# Mutations in a minibinder for a Bacillus sigma subunit

The starting design is a 94-residue helical minibinder that lays its first helix against the target, RNA polymerase subunit sigma from Bacillus.

Target: MGSATNRPDQHRKYEADYKLNDSEGVRSLLRDYHKLCHSRINGDYAASDILLDLEDAIDAAMLTALQKRALTLIYIEDLTQREAADEMGIERSVVSKHVTAAVNKIAEIYAYWADRGEGYCVN

Starting design: SKKLEKIKDENMTLLGKIERKSAKMLELAKGDKEAEEFTKAFIEELQKKNEEFLEAVEKKDLKKLEEIKIELQEMLSIANKTLKELKKKARANQ

Along binder helix 1, Asp9, Met12 and Leu15 meet a helical stretch of the target bearing Lys35 and His38. Farther on, binder Lys17, Arg20 and Lys21 face a patch formed by target His34, Ile76, Glu77 and the loop residue Asp78. Binder Asn50 in helix 2 hydrogen-bonds to target His38, and binder Lys84 in helix 3 forms a salt bridge with target Glu83.

All structures and binding outcomes here are computed, with no experiment behind them. Each candidate is compared with its parent, the best design so far, and only improvements are carried forward.

## K17S

Binder Lys17 rests against target His34 and forms a salt bridge with Asp78. What is the predicted consequence of serine here?

Decline, and a steep one. No reliable binding pose emerges, probably because serine has neither the charge nor the reach to replace lysine.

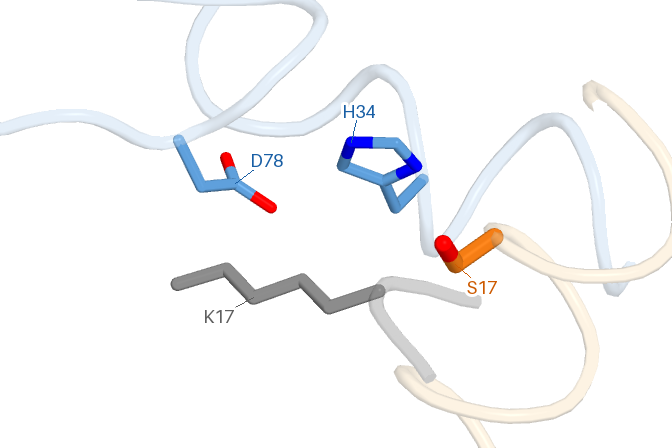
K17S beside target His34 and Asp78, with the old side chain gray, the new one orange and target residues blue. Dashes in these pictures mark polar contacts in a single prediction; some don't hold up in repeat predictions, and the text doesn't count them.

## I7V

Binder Ile7, in helix 1, makes no lasting contact with the target. Is trimming it to valine a good idea or a bad one?

Neither, really: predicted binding holds steady. Valine also stays clear of the target, so the missing methyl group seems to matter little.

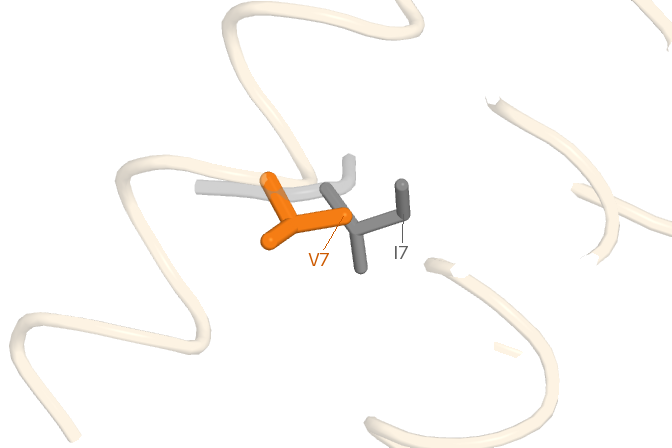
I7V, with no target residue near enough to draw.

## D9S

Binder Asp9 lies against target Lys35 and pairs with its charge. Does serine push the expected affinity up or down?

Far down. The candidate cannot be placed with confidence, which suggests that a neutral hydroxyl is no substitute for the salt bridge.

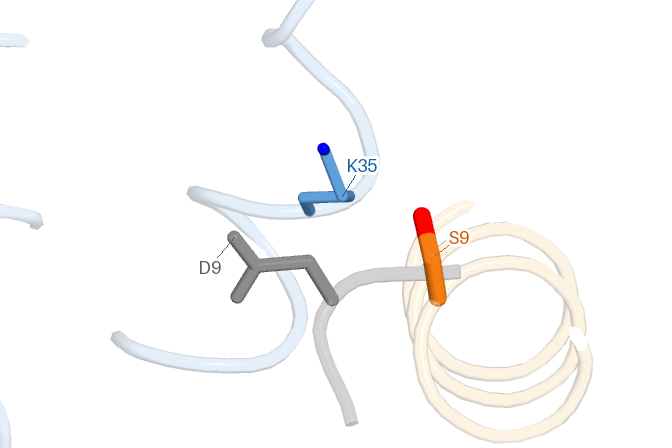
D9S beside target Lys35.

## G16E

Binder Gly16, in helix 1, only grazes target His34 and His38. Does modelled binding survive glutamate intact?

No, it weakens greatly, and no dependable pose remains. Glycine probably lets the helices approach so closely that a side chain has no room.

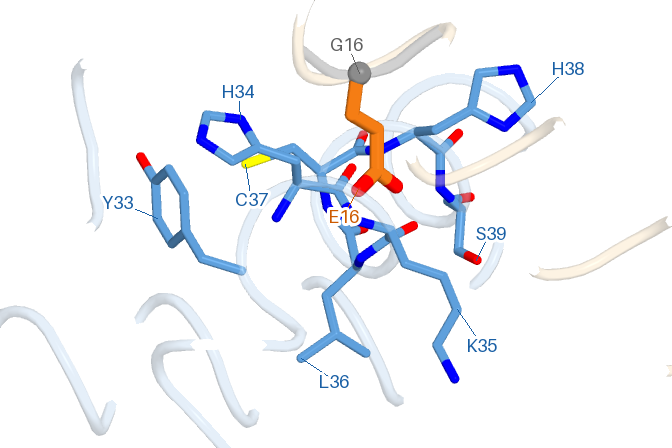
G16E laid onto the parent's pose, with target Tyr33 through Ser39.

## K17R

Arginine keeps the positive charge that binder Lys17 presents to target Asp78 while lying against His34. What is the net effect of the swap?

A large net loss in predicted binding, with no convincing pose. Charge alone is apparently not enough, and the broad guanidinium group may fit poorly where lysine's slim chain lies.

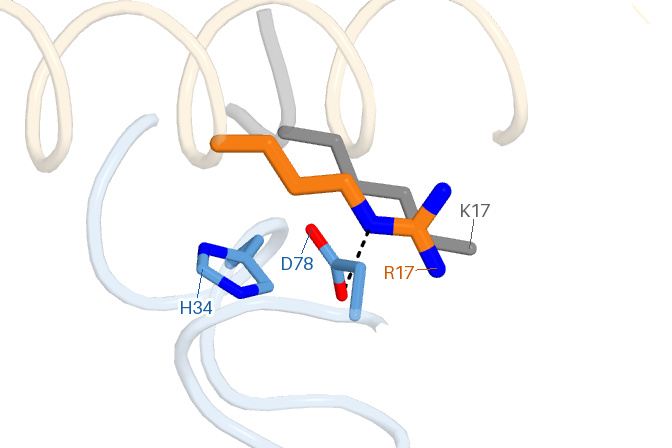
K17R beside target His34 and Asp78.

## G16D

Aspartate puts a short acidic side chain on binder Gly16, which skims target His34 and His38. Does it hurt?

Yes, predicted binding suffers badly. The binder has no settled placement, so shortening the acid apparently does not relieve the suspected crowding.

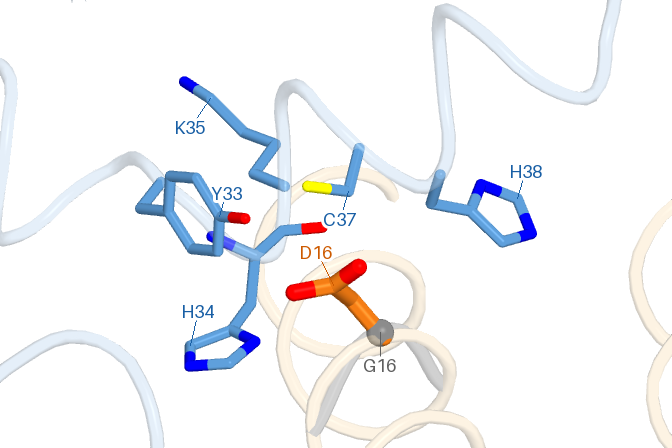
G16D laid onto the parent's pose, with target residues including His34, Lys35 and His38.

## D9Y

Tyrosine replaces binder Asp9, the salt-bridge partner of target Lys35. Which word describes the predicted change in binding?

Decline. The setback is smaller than with serine, although the pose is again uncertain. An aromatic ring might offer lysine some packing, but it cannot supply a negative charge.

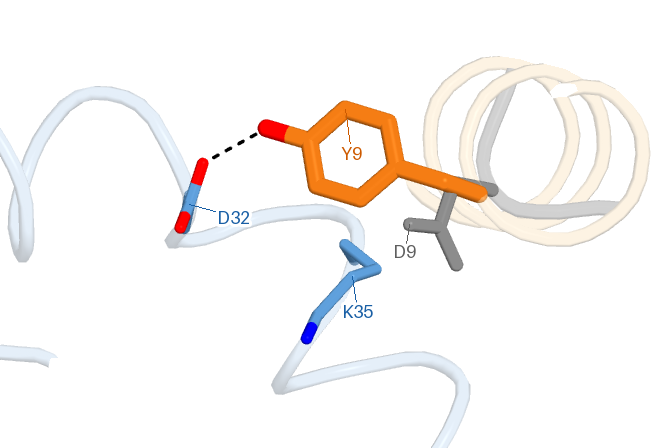
D9Y beside target Asp32 and Lys35.

## K17Y

Binder Lys17 spans target His34 and Asp78. Is tyrosine a good or bad choice in its place?

Bad: computed binding drops sharply, leaving no trustworthy pose. Alongside serine and arginine, this suggests that the site needs both lysine's charge and its shape.

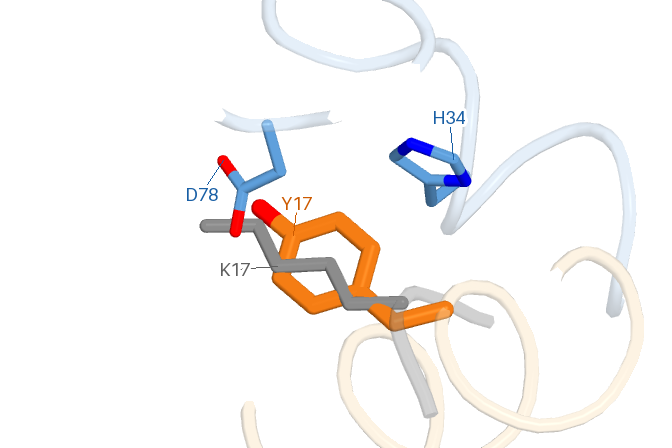
K17Y beside target His34 and Asp78.

## L54I

Binder Leu54, in helix 2, just brushes target Asn42. Which way does isoleucine move the predicted affinity?

Up, and this candidate becomes the parent. Ile54 has no persistent target contact, so the contacts do not explain the gain. Its different branching may adjust packing within the binder.

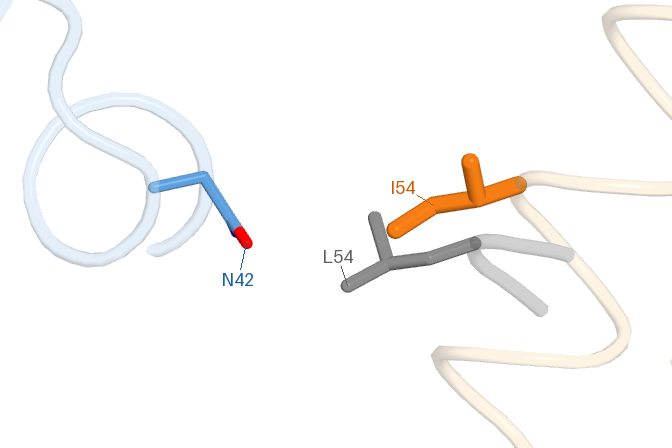
L54I near target Asn42.

## M12E

Binder Met12 lies across target Lys35 and His38. Does binding come through a change to glutamate intact?

No, it is predicted to weaken. Glu12 touches the same residues, and binder Lys24 gains a salt bridge to target Glu77. The loss despite this suggests that methionine's nonpolar surface suits the spot better than a carboxylate.

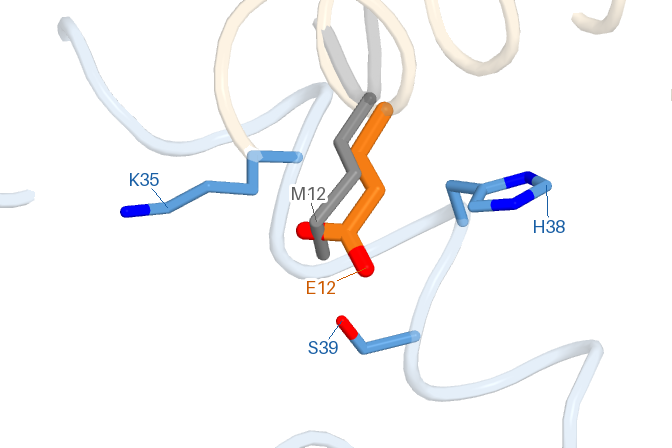
M12E beside target Lys35, His38 and Ser39.

## D9A

Alanine removes the carboxylate that binder Asp9 offers target Lys35. What is the net result?

A heavy loss in modelled binding, without a reliable pose. Serine, tyrosine and alanine all lack the negative charge, which points to the salt bridge as the important feature.

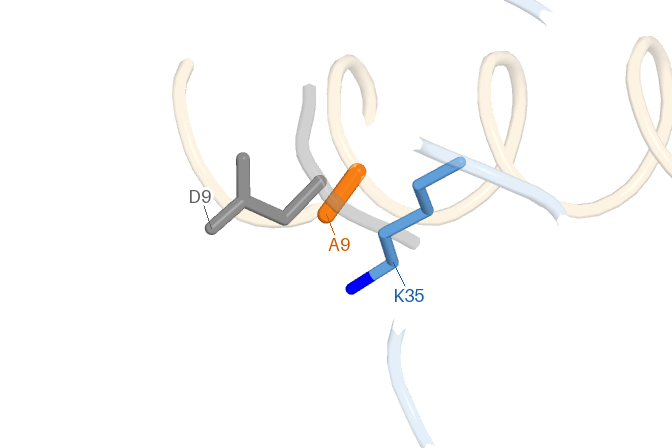
D9A beside target Lys35.

## G16N

Asparagine brings a neutral side chain to binder Gly16, close by target His34 and His38. Does that harm binding?

Yes, severely in the prediction, and no clear pose is found. Since an amide fares as poorly as the acids, size is a likelier cause than charge.

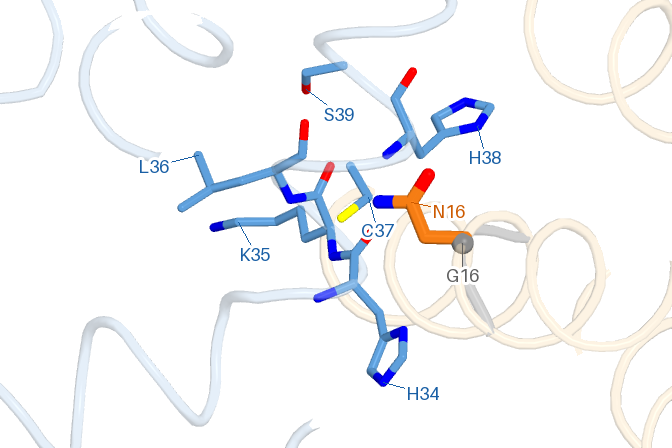
G16N laid onto the parent's pose, with target His34 through Ser39.

## T13R

Binder Thr13, in helix 1, makes only glancing contact with target His34 and Lys35. What verdict sums up the expected effect of arginine?

Decline, by a wide margin. Arg13 leans on target His34 and forms a salt bridge with Asp78, but the pose shifts. Binder Glu19 now pairs with target Arg40, and binder Leu46 meets target Ile41.

Meanwhile, binder Asp9 stops packing against target Lys35, and binder Glu19 and Lys21 lose the hydrogen bonds they make in the parent to target His38 and the Glu77 backbone, respectively. The new contacts apparently do not repay those lost.

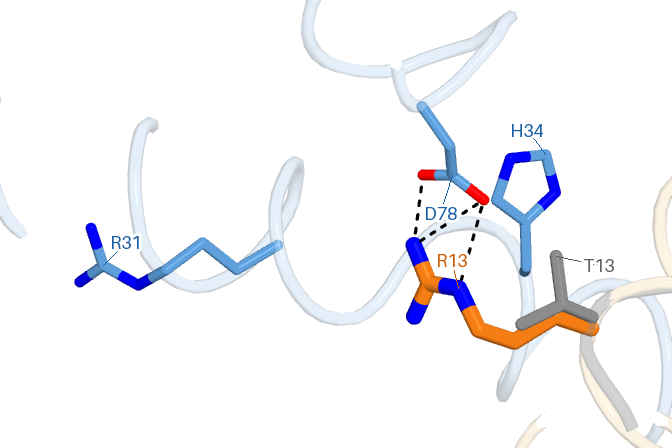
T13R with the old binder laid onto the new pose, beside target Arg31, His34 and Asp78.

## Q73S

Binder Gln73, in helix 3, has no consistent contact with the target. Is serine a good idea or a bad one?

A good one: predicted affinity rises, and the parent now carries L54I and Q73S. Ser73 does not engage the target either, so the contacts leave this gain unexplained.

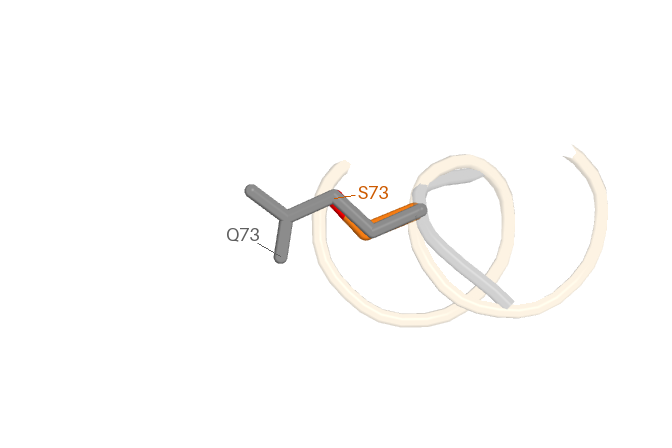
Q73S, with no target residue near enough to draw.

## L15F

Binder Leu15 sits against target His38. Does phenylalanine send the computed affinity up or down?

Neither direction, it seems, so the parent keeps leucine. Phe15 also sits against target His38, and binder Asn50 gains a hydrogen bond to target Asn42. Either hydrophobic side chain appears adequate.

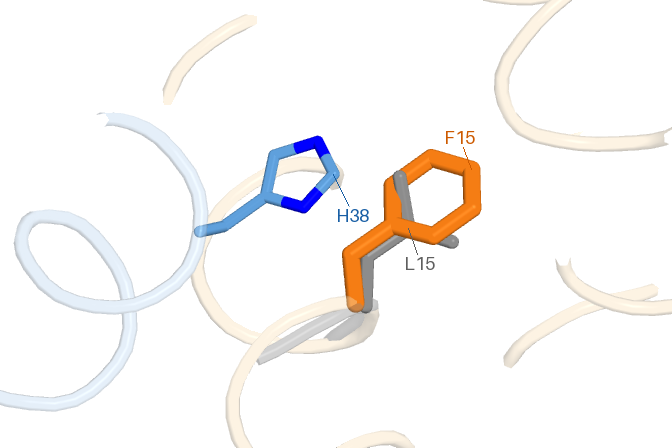
L15F beside target His38.

## K21R

Binder Lys21 hydrogen-bonds to the backbone of target Glu77, and meets target Asp78 through both packing and a salt bridge. Does binding survive arginine intact?

No, it is predicted to weaken greatly. Arg21 keeps the salt bridge but loses the packing and the backbone hydrogen bond. Binder Glu19 gains contact with target Ile41, and binder Asn50 hydrogen-bonds to target Asn42, without making up the difference. Lysine's compact tip probably fits here in a way that arginine's cannot.

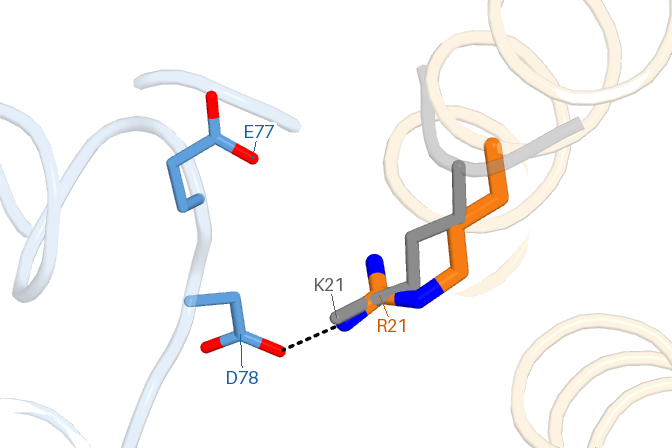
K21R beside target Glu77 and Asp78.

## L76F

Binder Leu76, in helix 3, scarcely reaches target Asp78. What is the net effect of phenylalanine?

A net loss in predicted binding. Phe76 still only grazes target Asp78, while binder Arg20 regains contact with target His34. These contacts do not account for the loss, though the larger ring may disturb the binder's own packing.

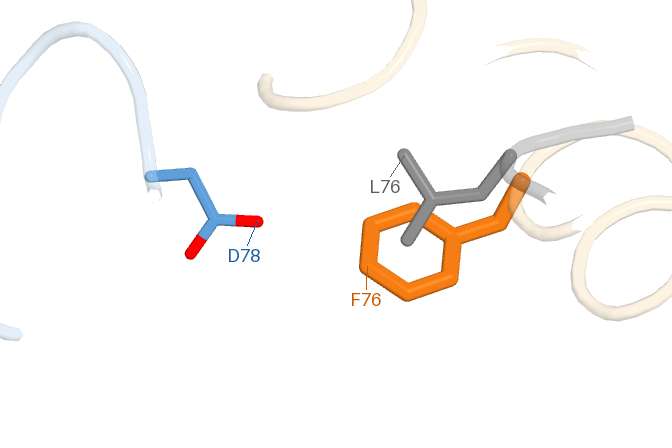
L76F near target Asp78.

## R20Y

In the current parent, binder Arg20 rests only against target Ile76. Does tyrosine hurt binding?

No, it is predicted to help, and the mutation is kept. Tyr20 lies against target His34, Ile76 and Glu77. Its broad ring probably covers this partly nonpolar patch better than a flexible, charged arginine.

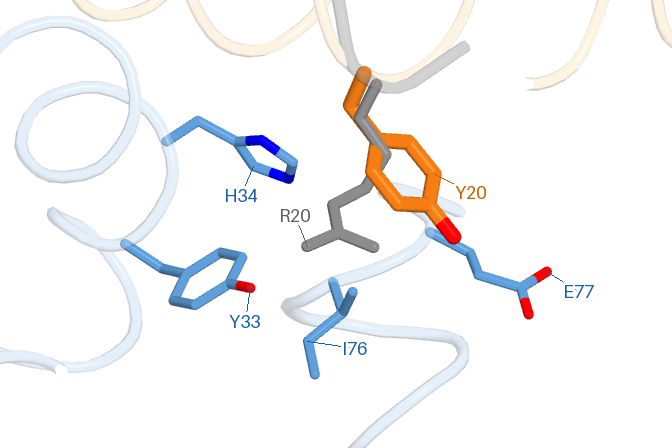
R20Y beside target Tyr33, His34, Ile76 and Glu77.

## L54I, Q73S and R20Y together

The best design in the series carries these three mutations. It ranks far above the start in predicted binding, and its interface is modelled with confidence.

Final design: SKKLEKIKDENMTLLGKIEYKSAKMLELAKGDKEAEEFTKAFIEELQKKNEEFIEAVEKKDLKKLEEIKIELSEMLSIANKTLKELKKKARANQ

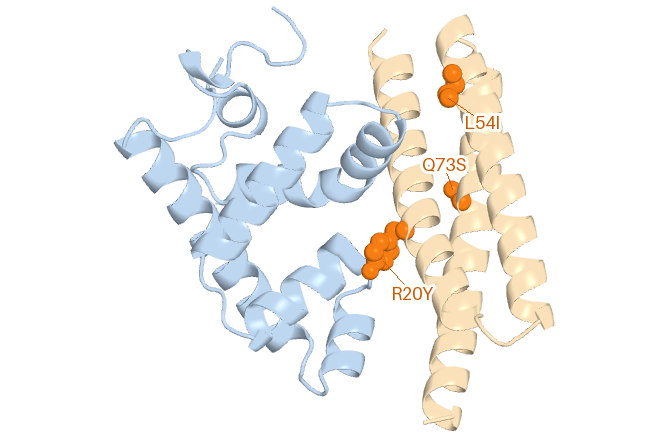
The whole final complex, with the target pale blue, the binder pale orange and the side chains changed by L54I, Q73S and R20Y as orange spheres.

## What this target wants from a binder

The predictions favor an interface carried by binder helix 1, with precisely placed charges: Asp9 for target Lys35, and Lys17 and Lys21 for target Asp78. Arginine stands in for neither lysine. They also favor methionine at binder position 12 and leucine or phenylalanine at 15, both against target His38, and tyrosine at 20 across target His34, Ile76 and Glu77.

In the final model, binder Glu19 hydrogen-bonds to target His38, while binder Lys84 and Arg91 pair with target Glu83 and Glu87, although no candidate tests these positions. Binder Ile54 and Ser73 are favored without steady target contact.

The predictions argue against removing the binder's charge at 9, placing glutamate at 12, or adding the bulk of arginine at 13 or phenylalanine at 76. They favor keeping glycine at 16, where every side chain tried costs heavily and the target appears to leave little room.